# Side-chain replacements in a minibinder to an Actinomycetes aminotransferase-fold enzyme

The starting design was a 67-residue minibinder that laid an extended N-terminal segment and parts of two helices against a sequence, possibly a single domain, from an aminotransferase class III-fold pyridoxal phosphate-dependent enzyme of an Actinomycetes bacterium.

Target sequence: MANLKLMDANDTVGNAAHLGDVLGQRLAPLESHQGVVEVRRLGTMTGIEVSPVDGLERTGFEICQIMKNNGVLTRPLGDVVVLMPPLAMNDTDLNTVVDVCISAIDQVTG

Starting design: NSSRYLYVYIGKPEPKSEKAKKKYDELKKKVKEKFGVEMQLEPPEEEYKSDEEYLKDIDDIFDFVNN

This is the structural model for those sequences.
């Protein structure tokens, strides 16, 4: 039987790598999205820089407001939407966070 | 039930002046009151170029929290 401490460490590392893979797959379409300048990712640390929208002073701020209203609270950092999910987050919650983020970007930039 | 967020990230680097610390503490209190979460301390120097820029960013976060 594997050592319980070793199994916990391996499960945590494996989940972190898995979350990074899910983020990479789910966010890849944003790299060609007309409202997105750049997607920067290092593991689970993610920055999504959005394009300014005519008539909005703070495009990133507006995106974050929609995300807040849908249960994803991340403060605006200029026009960069920041996501740093915890390493133990399950797939269901991560996919919900990403869905909220993509939908908010679509609503503001579309 | 706005206090039950699936994901939370609100942080600022440690304030360097008395004025910035006062504003940081006010924002931290407001964030906890409104969202039930603690503001995170970020690494120093990442965003902190001047006291004026720090305080402006605090005001932007206040706007975000209050809207």
């Amino acid at each position: 039987m594997a050592n319980l401490k070793l199994m916990d460490a391996n499960d945590t590392v494996g989940n972190a790598a898995h979350l990074g893979d899910v983020l990479g797959q789910r966010l890849a379409p944003l790299e060609s999205h007309q409202g997105v300048v750049e997607v920067r990712r290092l593991g689970t640390m993610t920055g999504i820089e959005v394009s300014p929208v005519d008539g909005l002073e703070r495009t990133g701020f507006e995106i974050c407001q929609i995300m807040k209203n849908n249960g994803v609270l991340t403060r605006p950092l200029g026009d960069v939407v920041v996501l740093m999910p915890p390493l133990a987050m399950n797939d269901t919650d991560l996919n919900t966070v990403v869905d909220v983020c993509i939908s908010a970007i679509d609503q503001v930039t579309g | 039930n706005s206090s039950r967020y699936l994901y939370v990230y609100i942080g600022k680097p440690e304030p360097k002046s008395e004025k910035a610390k006062k504003k940081y503490d006010e924002l931290k209190k407001k964030v906890k009151e409104k969202f039930g979460v603690e503001m995170q301390l970020e690494p120093p120097e990442e965003e902190y170029k001047s006291d004026e820029e720090y305080l402006k960013d605090i005001d932007d976060i206040f706007d975000f929290v209050n809207n």

The extended segment, binder Tyr5 to Gly11, followed the target loop from Gly71 to Arg75 and hydrogen-bonded to its backbone. The binder's first helix placed Phe35 against target Lys68 and Leu73. Its second placed Phe64 between that loop and a target helix, with Asp57, Asp60 and Asp63 pairing with target arginines.

All structures and binding outcomes were computed, not measured. Each candidate was made from, and compared with, the best design so far, called the incumbent. Replacements always refer to binder residues.

## Arg4Lys

Arg4, near the N terminus, had no steady target contact. The verdict on Arg4Lys was essentially unchanged predicted binding, and the incumbent stayed. Lysine only grazed target Gly71, and exchanging one flexible cation for another at the margin probably altered little.

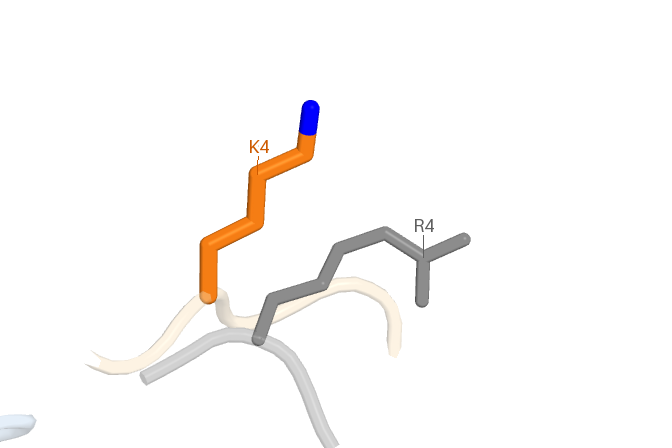
Arg4Lys, with the old side chain gray and the new one orange; target residues, blue in close-ups, are too distant to be drawn here. Dashes in these pictures mark polar contacts in a single prediction; some don't hold up in repeat predictions, and the text doesn't count them.

## Tyr7Leu and Phe35Arg

Tyr7 lay against target Val72, Leu83, Met84, Pro85 and Val97, while Phe35 covered Lys68 and Leu73. Once both replacements were made, the binder was predicted to grip far more loosely than the incumbent. No reliable complex emerged. Leucine may have underfilled the tyrosine's site, or arginine may have been repelled by target Lys68; the effects could not be separated.

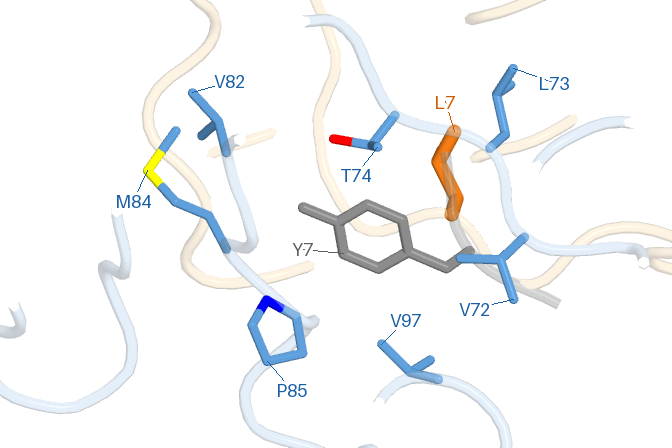
Tyr7Leu, with target Val72, Leu73, Met84, Pro85 and Val97.

## Leu6Ile

Leu6 rested on target Asp93, Thr96 and Val97 and formed a backbone hydrogen bond with Gly71. The binder was modified through Leu6Ile, and its predicted affinity rose, making this candidate the incumbent.

Isoleucine kept those contacts and added a backbone bond to target Leu73. Binder Val8 also bonded to Leu73 and settled against Thr74 and Leu83, while Tyr7 lost its hydrogen bonds to Leu73 and Met84. Beta-branched residues favor extended backbones, so isoleucine may have encouraged a better alignment with the target loop.

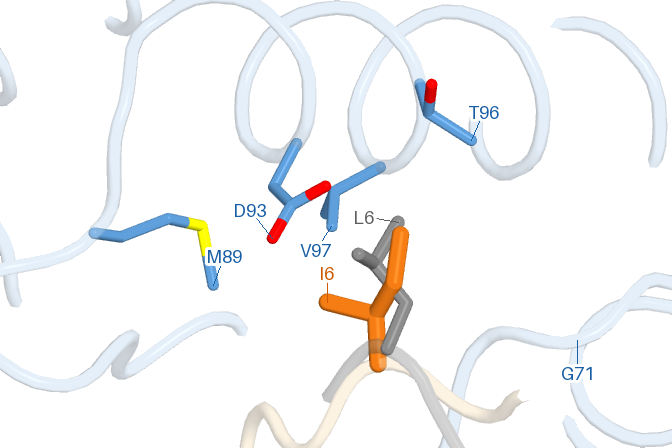
Leu6Ile, with target Gly71, Asp93, Thr96 and Val97.

## Tyr5Thr and Asp57Pro

Tyr5 touched target Gly71 and Leu73, and Asp57 formed a salt bridge with Arg75. The verdict on the pair was greatly reduced predicted binding. The candidate had no dependable pose. Threonine offered less packing surface, while proline removed a charge and could have distorted the second helix.

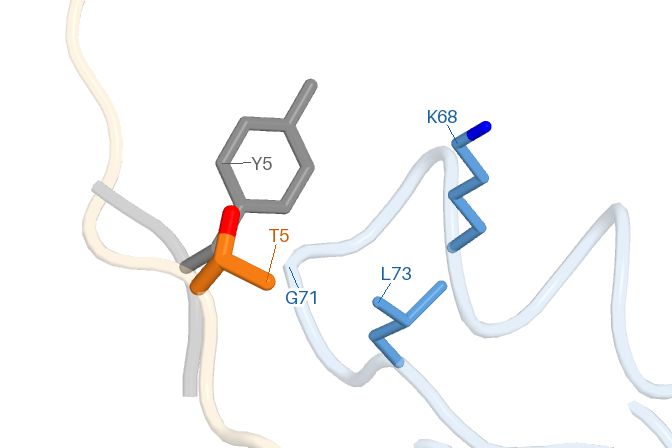
Tyr5Thr, with target Lys68, Gly71 and Leu73.

## Asp57Ser

Here only Asp57, the partner of target Arg75, was replaced. Once serine was introduced, the modelled grip was far looser than the incumbent's. The binder could not be placed with confidence. A neutral hydroxyl cannot form a salt bridge, suggesting that the charge pair helped position the second helix.

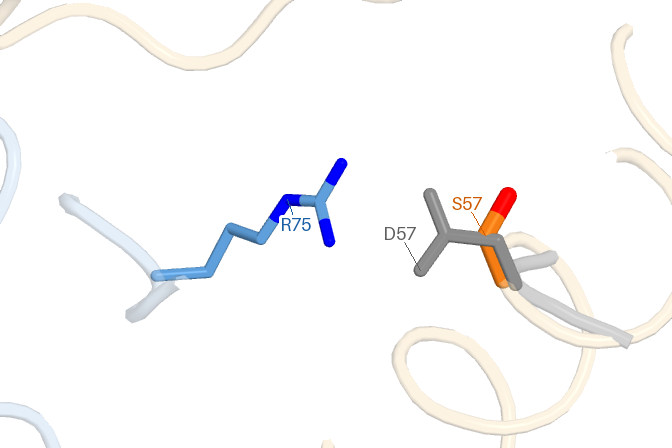
Asp57Ser superposed on the earlier pose, with target Arg75.

## Ser2Pro and Glu45Phe

Neither Ser2 nor Glu45, both in binder loops, made steady target contact. With these replacements, predicted affinity rose, and the candidate became the incumbent.

Pro2 lay against target Asn69, Asn70 and Gly71, and Phe45 reached target Met45, Gly47, Leu77 and Val82. Binder Pro43 also met Met84, and Tyr5 regained a contact with Lys68. Added nonpolar packing was a plausible cause, but neither replacement could be credited individually.

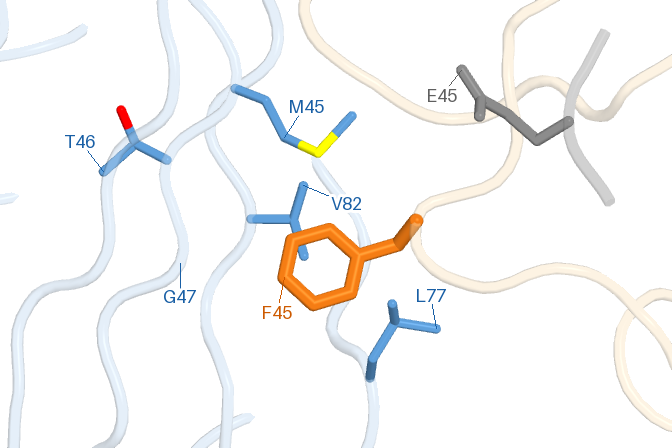
Glu45Phe with the old binder superposed on the new pose, showing target Met45, Gly47, Leu77 and Val82.

## Glu46Ser

Glu46 sat in a binder loop without a lasting target partner. The verdict on Glu46Ser was about the same predicted binding, so the incumbent remained. Serine likewise found no partner, consistent with a position outside the interface.

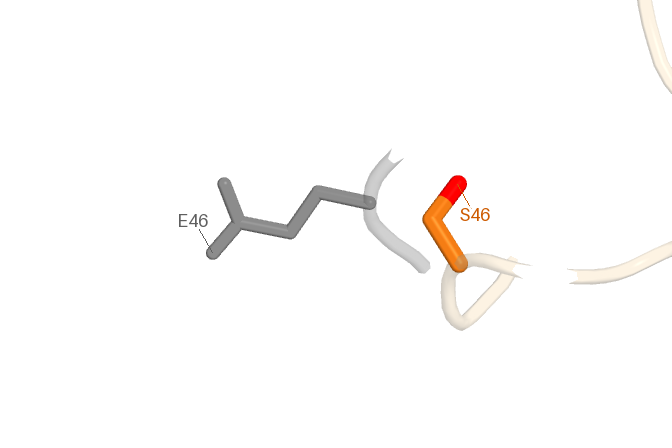
Glu46Ser, with no target residue close enough to be drawn.

## Tyr7Arg and Phe45Asn

Tyr7 by now rested only on target Pro86, and Phe45 lay on the patch around Leu77 and Val82. Once both were replaced, the binder was expected to grip more tightly, and this candidate became the incumbent.

Arg7 merely brushed target Leu73, Pro86 and Met89, and Asn45 made no steady contact. Binder Tyr9 gained Leu77, possibly using space that Phe45 had vacated. Several contacts were lost, however, so the contacts did not fully explain the gain. Neither aromatic ring appeared necessary in this arrangement.

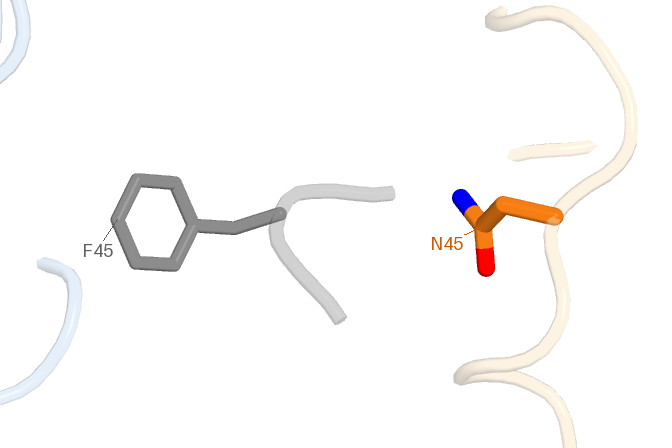
Phe45Asn with the old binder superposed on the new pose and no target residue close enough to be drawn.

## Val8Ser and Phe35Leu

Val8 bonded to the backbone of target Leu73 and nestled among Thr74, Leu83, Met84 and Val97; Phe35 still covered Lys68 and Leu73. With this pair of replacements, computed affinity fell sharply. No convincing pose was obtained. A hydroxyl would suit the largely hydrophobic pocket poorly, although the smaller side chain at position 35 could also have been responsible.

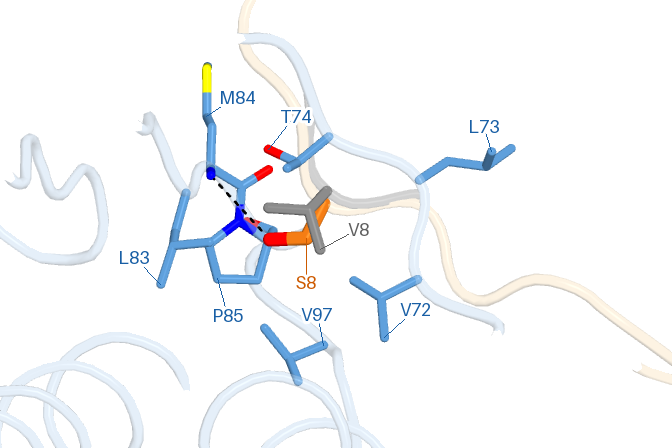
Val8Ser, with target Leu73, Thr74, Leu83, Met84 and Val97.

## Pro2Phe and Phe64Gln

Pro2 touched target Asn69 to Gly71. Phe64 sat between Cys64, Gln65 and Lys68 of the target helix and Thr74 to Pro76 of the adjoining loop. The verdict was much weaker predicted binding. The complex could not be modelled reliably. Polar, flexible glutamine was probably a poor substitute for an enclosed ring, though the bulk of Phe2 may have contributed.

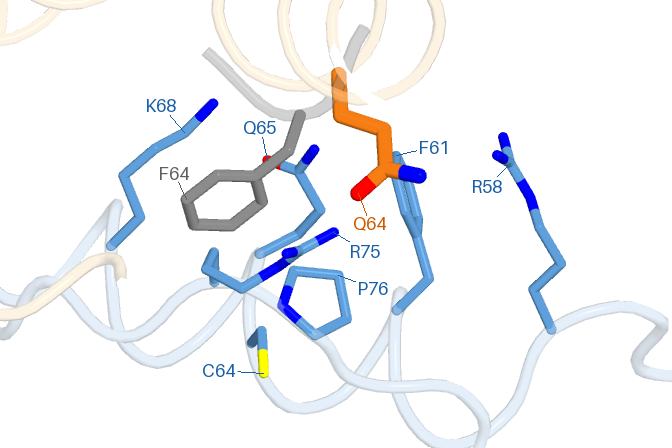
Phe64Gln superposed on the earlier pose, with target Phe61, Cys64, Gln65, Lys68, Arg75 and Pro76.

## Asp57Ala and Asn67Asp

Asp57 paired with target Arg75, whereas the C-terminal Asn67 only skimmed Phe61, Gln65 and Lys68. Once these replacements were made, the predicted grip was looser than the incumbent's.

Asp67 hydrogen-bonded to target Gln65, but Ala57 had no partner. Binder Asp63 also lost its salt bridge to Arg58, and Lys12 approached the like-charged Arg75. Lost charge pairing was the likely cause. The penalty was smaller than with Ser57, perhaps because alanine favors helices or Asp67 partly compensated.

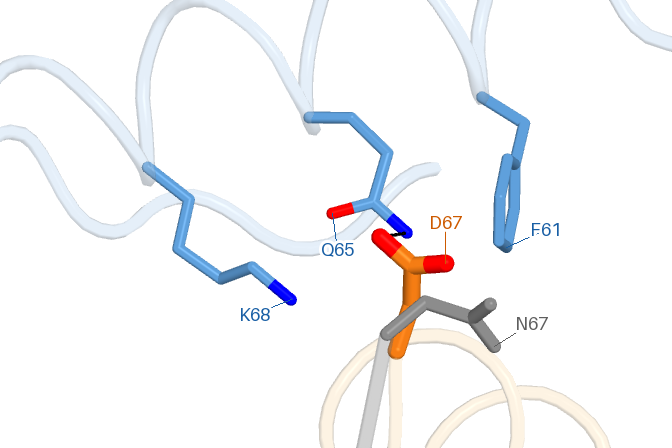
Asn67Asp, with target Phe61, Gln65 and Lys68.

## Phe35Pro and Phe64Ile

Phe35 and Phe64 both contacted target Lys68, with Phe64 also spanning the cleft from Cys64 to Pro76. The binder was modified at both rings, and its predicted affinity fell steeply. No trustworthy pose remained. Proline may have disrupted the first helix, and isoleucine, though hydrophobic, lacks a broad, flat face for the cleft.

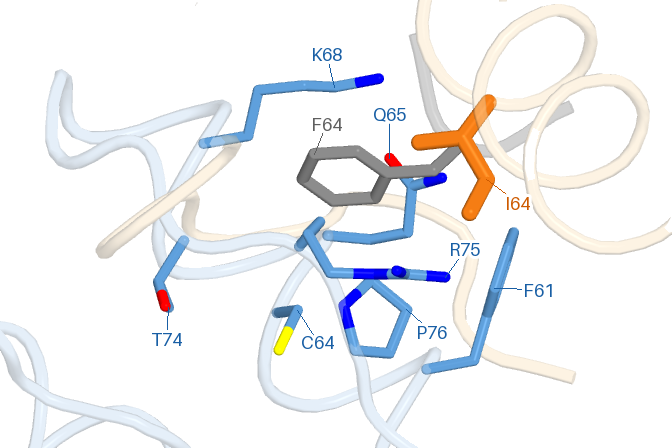
Phe64Ile superposed on the earlier pose, with target Phe61, Cys64, Gln65, Lys68, Thr74 and Pro76.

## Arg4Lys and Tyr9Leu

Arg4 now formed a salt bridge with target Asp93. Tyr9 bonded to the backbone of Leu73 and Arg75 and lay against Arg75, Leu77, Val82 and Met84. The verdict on this candidate was greatly reduced predicted binding.

Lys4 preserved the salt bridge and Leu9 the backbone bonds, but leucine no longer reached Leu77 or Met84. Since Arg4Lys had been neutral in an earlier background, the shorter side chain at position 9 was the likelier cause.

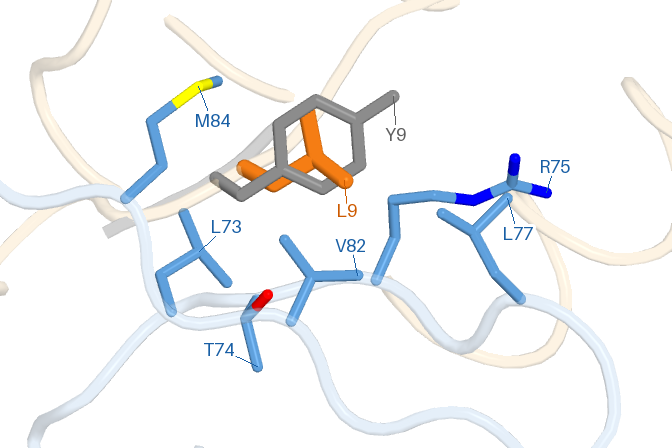
Tyr9Leu, with target Leu73, Arg75, Leu77, Val82 and Met84.

## Arg7Pro

Arg7 made only glancing contact with target Leu73, Pro86 and Met89. Once proline took its place, the binder was predicted to grip about as tightly, and the incumbent was kept.

Pro7 lightly touched Leu73 and Pro86. Binder Val8 gained packing and a backbone bond to target Met84, while Tyr5 lost Leu73 and Tyr9 lost Leu77. These shifts may have balanced, with the side chain at position 7 contributing little.

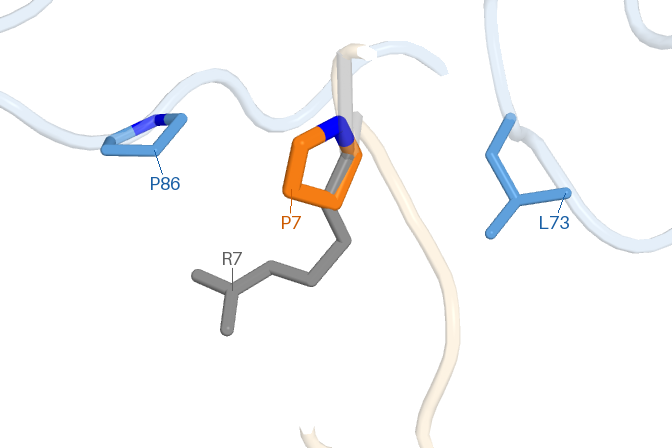
Arg7Pro, with target Leu73 and Pro86.

## Arg4Tyr and Tyr9Leu

Arg4 paired with target Asp93, and Tyr9 covered the patch containing Leu77, Val82 and Met84. With these replacements, modelled affinity dropped greatly.

Tyr4 only grazed Gly71 and Asp93, forfeiting the salt bridge. Leu9 kept its backbone bonds and touched Thr74 and Val82, but again missed Leu77 and Met84. The recurrence suggested that backbone pairing could not make up for the missing ring.

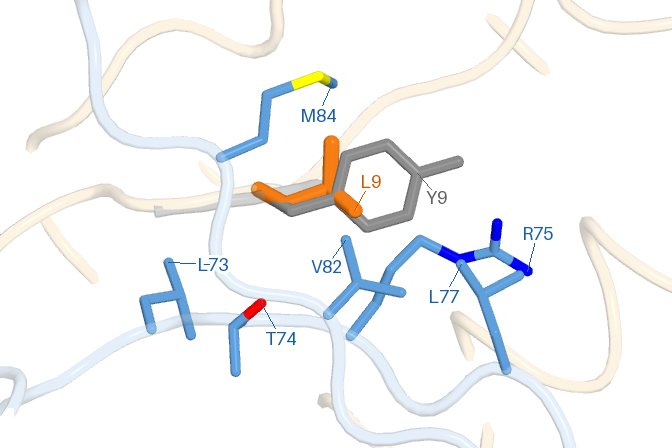
Tyr9Leu, with target Thr74, Arg75, Leu77, Val82 and Met84.

## Pro2Ala and Asn67Ala

Pro2 rested on target Asn69 to Gly71, and Asn67 lightly touched Phe61, Gln65 and Lys68. The verdict was essentially unchanged predicted binding, leaving the incumbent in place. Ala2 made fainter contact with the same region, while Ala67 settled against Phe61. Both termini seemed tolerant, although a small loss and a small gain could have cancelled.

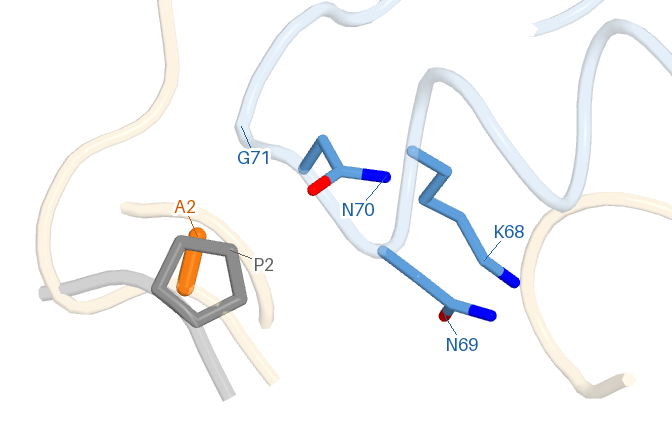
Pro2Ala, with target Lys68, Asn69, Asn70 and Gly71.

## Ile6Val and Phe64Ala

Ile6 lay on target Asp93, Thr96 and Val97, and Phe64 filled the cleft beside Pro76. Once both were shortened, the expected grip was far looser than the incumbent's.

The pose shifted. Val6 retained its backbone bonds to Gly71 and Leu73 and exchanged Thr96 for Met89, but Ala64 left the cleft and only brushed target Ala16 and Gly43. Binder Tyr9 lost its backbone bond to Arg75. Removal of the ring was the more plausible cause, though it was not isolated.

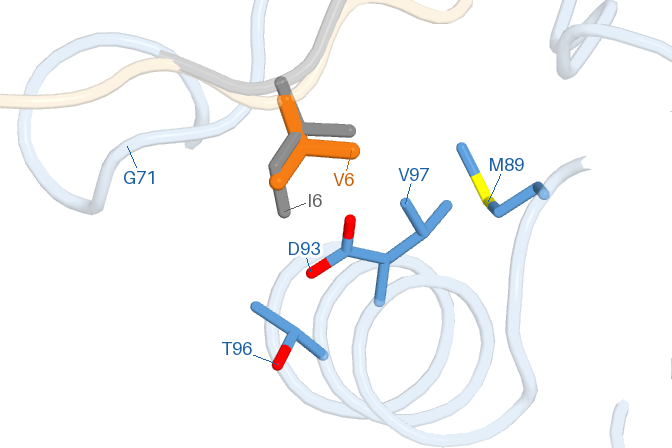
Ile6Val, with target Gly71, Met89, Asp93, Thr96 and Val97.

## Tyr9Gln

Tyr9, lying against target Arg75, Leu77, Val82 and Met84, was replaced on its own. Through Tyr9Gln, predicted affinity fell sharply. No pose could be assigned with confidence. Together with the leucine candidates, this suggested that the patch needed a large aromatic surface, which neither a polar chain nor a smaller aliphatic one supplied.

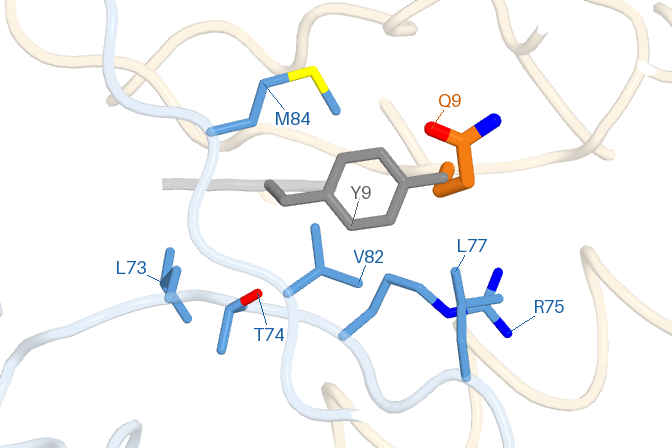
Tyr9Gln superposed on the earlier pose, with target Arg75, Leu77, Val82 and Met84.

## Arg7His and Phe64His

Arg7 skimmed target Leu73, Pro86 and Met89, while Phe64 occupied the cleft between helix and loop. The verdict on the two histidines was much reduced predicted binding.

His7 made the same faint contacts. His64 stayed in the cleft and hydrogen-bonded to target Gln65 and the Thr74 backbone, but no longer packed against Arg75. Because position 7 had tolerated proline, the smaller, more polar ring at position 64 was the likelier cause, despite its new hydrogen bonds.

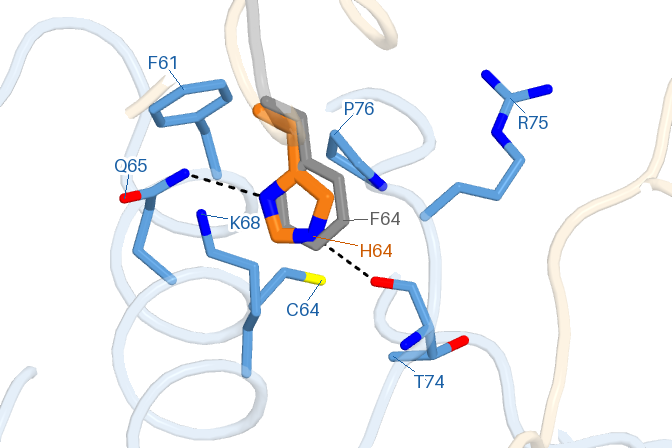
Phe64His, with target Phe61, Cys64, Gln65, Lys68, Thr74, Arg75 and Pro76.

## The final design and the target's preferences

The best design overall came from the Tyr7Arg and Phe45Asn candidate and differed from the start by Ser2Pro, Leu6Ile, Tyr7Arg and Glu45Asn. It had a confidently modelled interface and was predicted to bind far better than the starting design.

Final design: NPSRYIRVYIGKPEPKSEKAKKKYDELKKKVKEKFGVEMQLEPPNEEYKSDEEYLKDIDDIFDFVNN

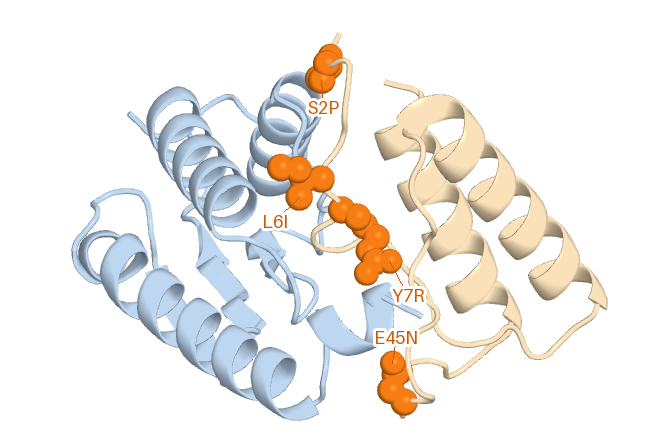
The final complex, with the target pale blue, the binder pale orange and side chains differing from the start as orange spheres.

The predictions favored an extended binder segment paired with the target backbone from Gly71 to Arg75. Along it, they favored isoleucine over leucine at position 6 against target Thr96 and Val97, valine at position 8 beside Leu83 and Met84, and tyrosine at position 9 across Leu77, Val82 and Met84. On the helices, they favored an acidic residue at position 57 facing target Arg75, and phenylalanine at position 64 in the cleft and at position 35 over Lys68 and Leu73. Support for Val8, Phe35 and Phe64 came only from paired replacements.

Binder Arg4 and Asp63 supplied further modelled salt bridges, to target Asp93 and Arg58. Positions 7 and 46 and the termini appeared more permissive, and position 45 did not need a hydrophobic side chain. The predictions argued against neutralizing Asp57, placing proline in the contacting helices, or trading the rings at positions 9, 35 and 64 for smaller or more polar side chains.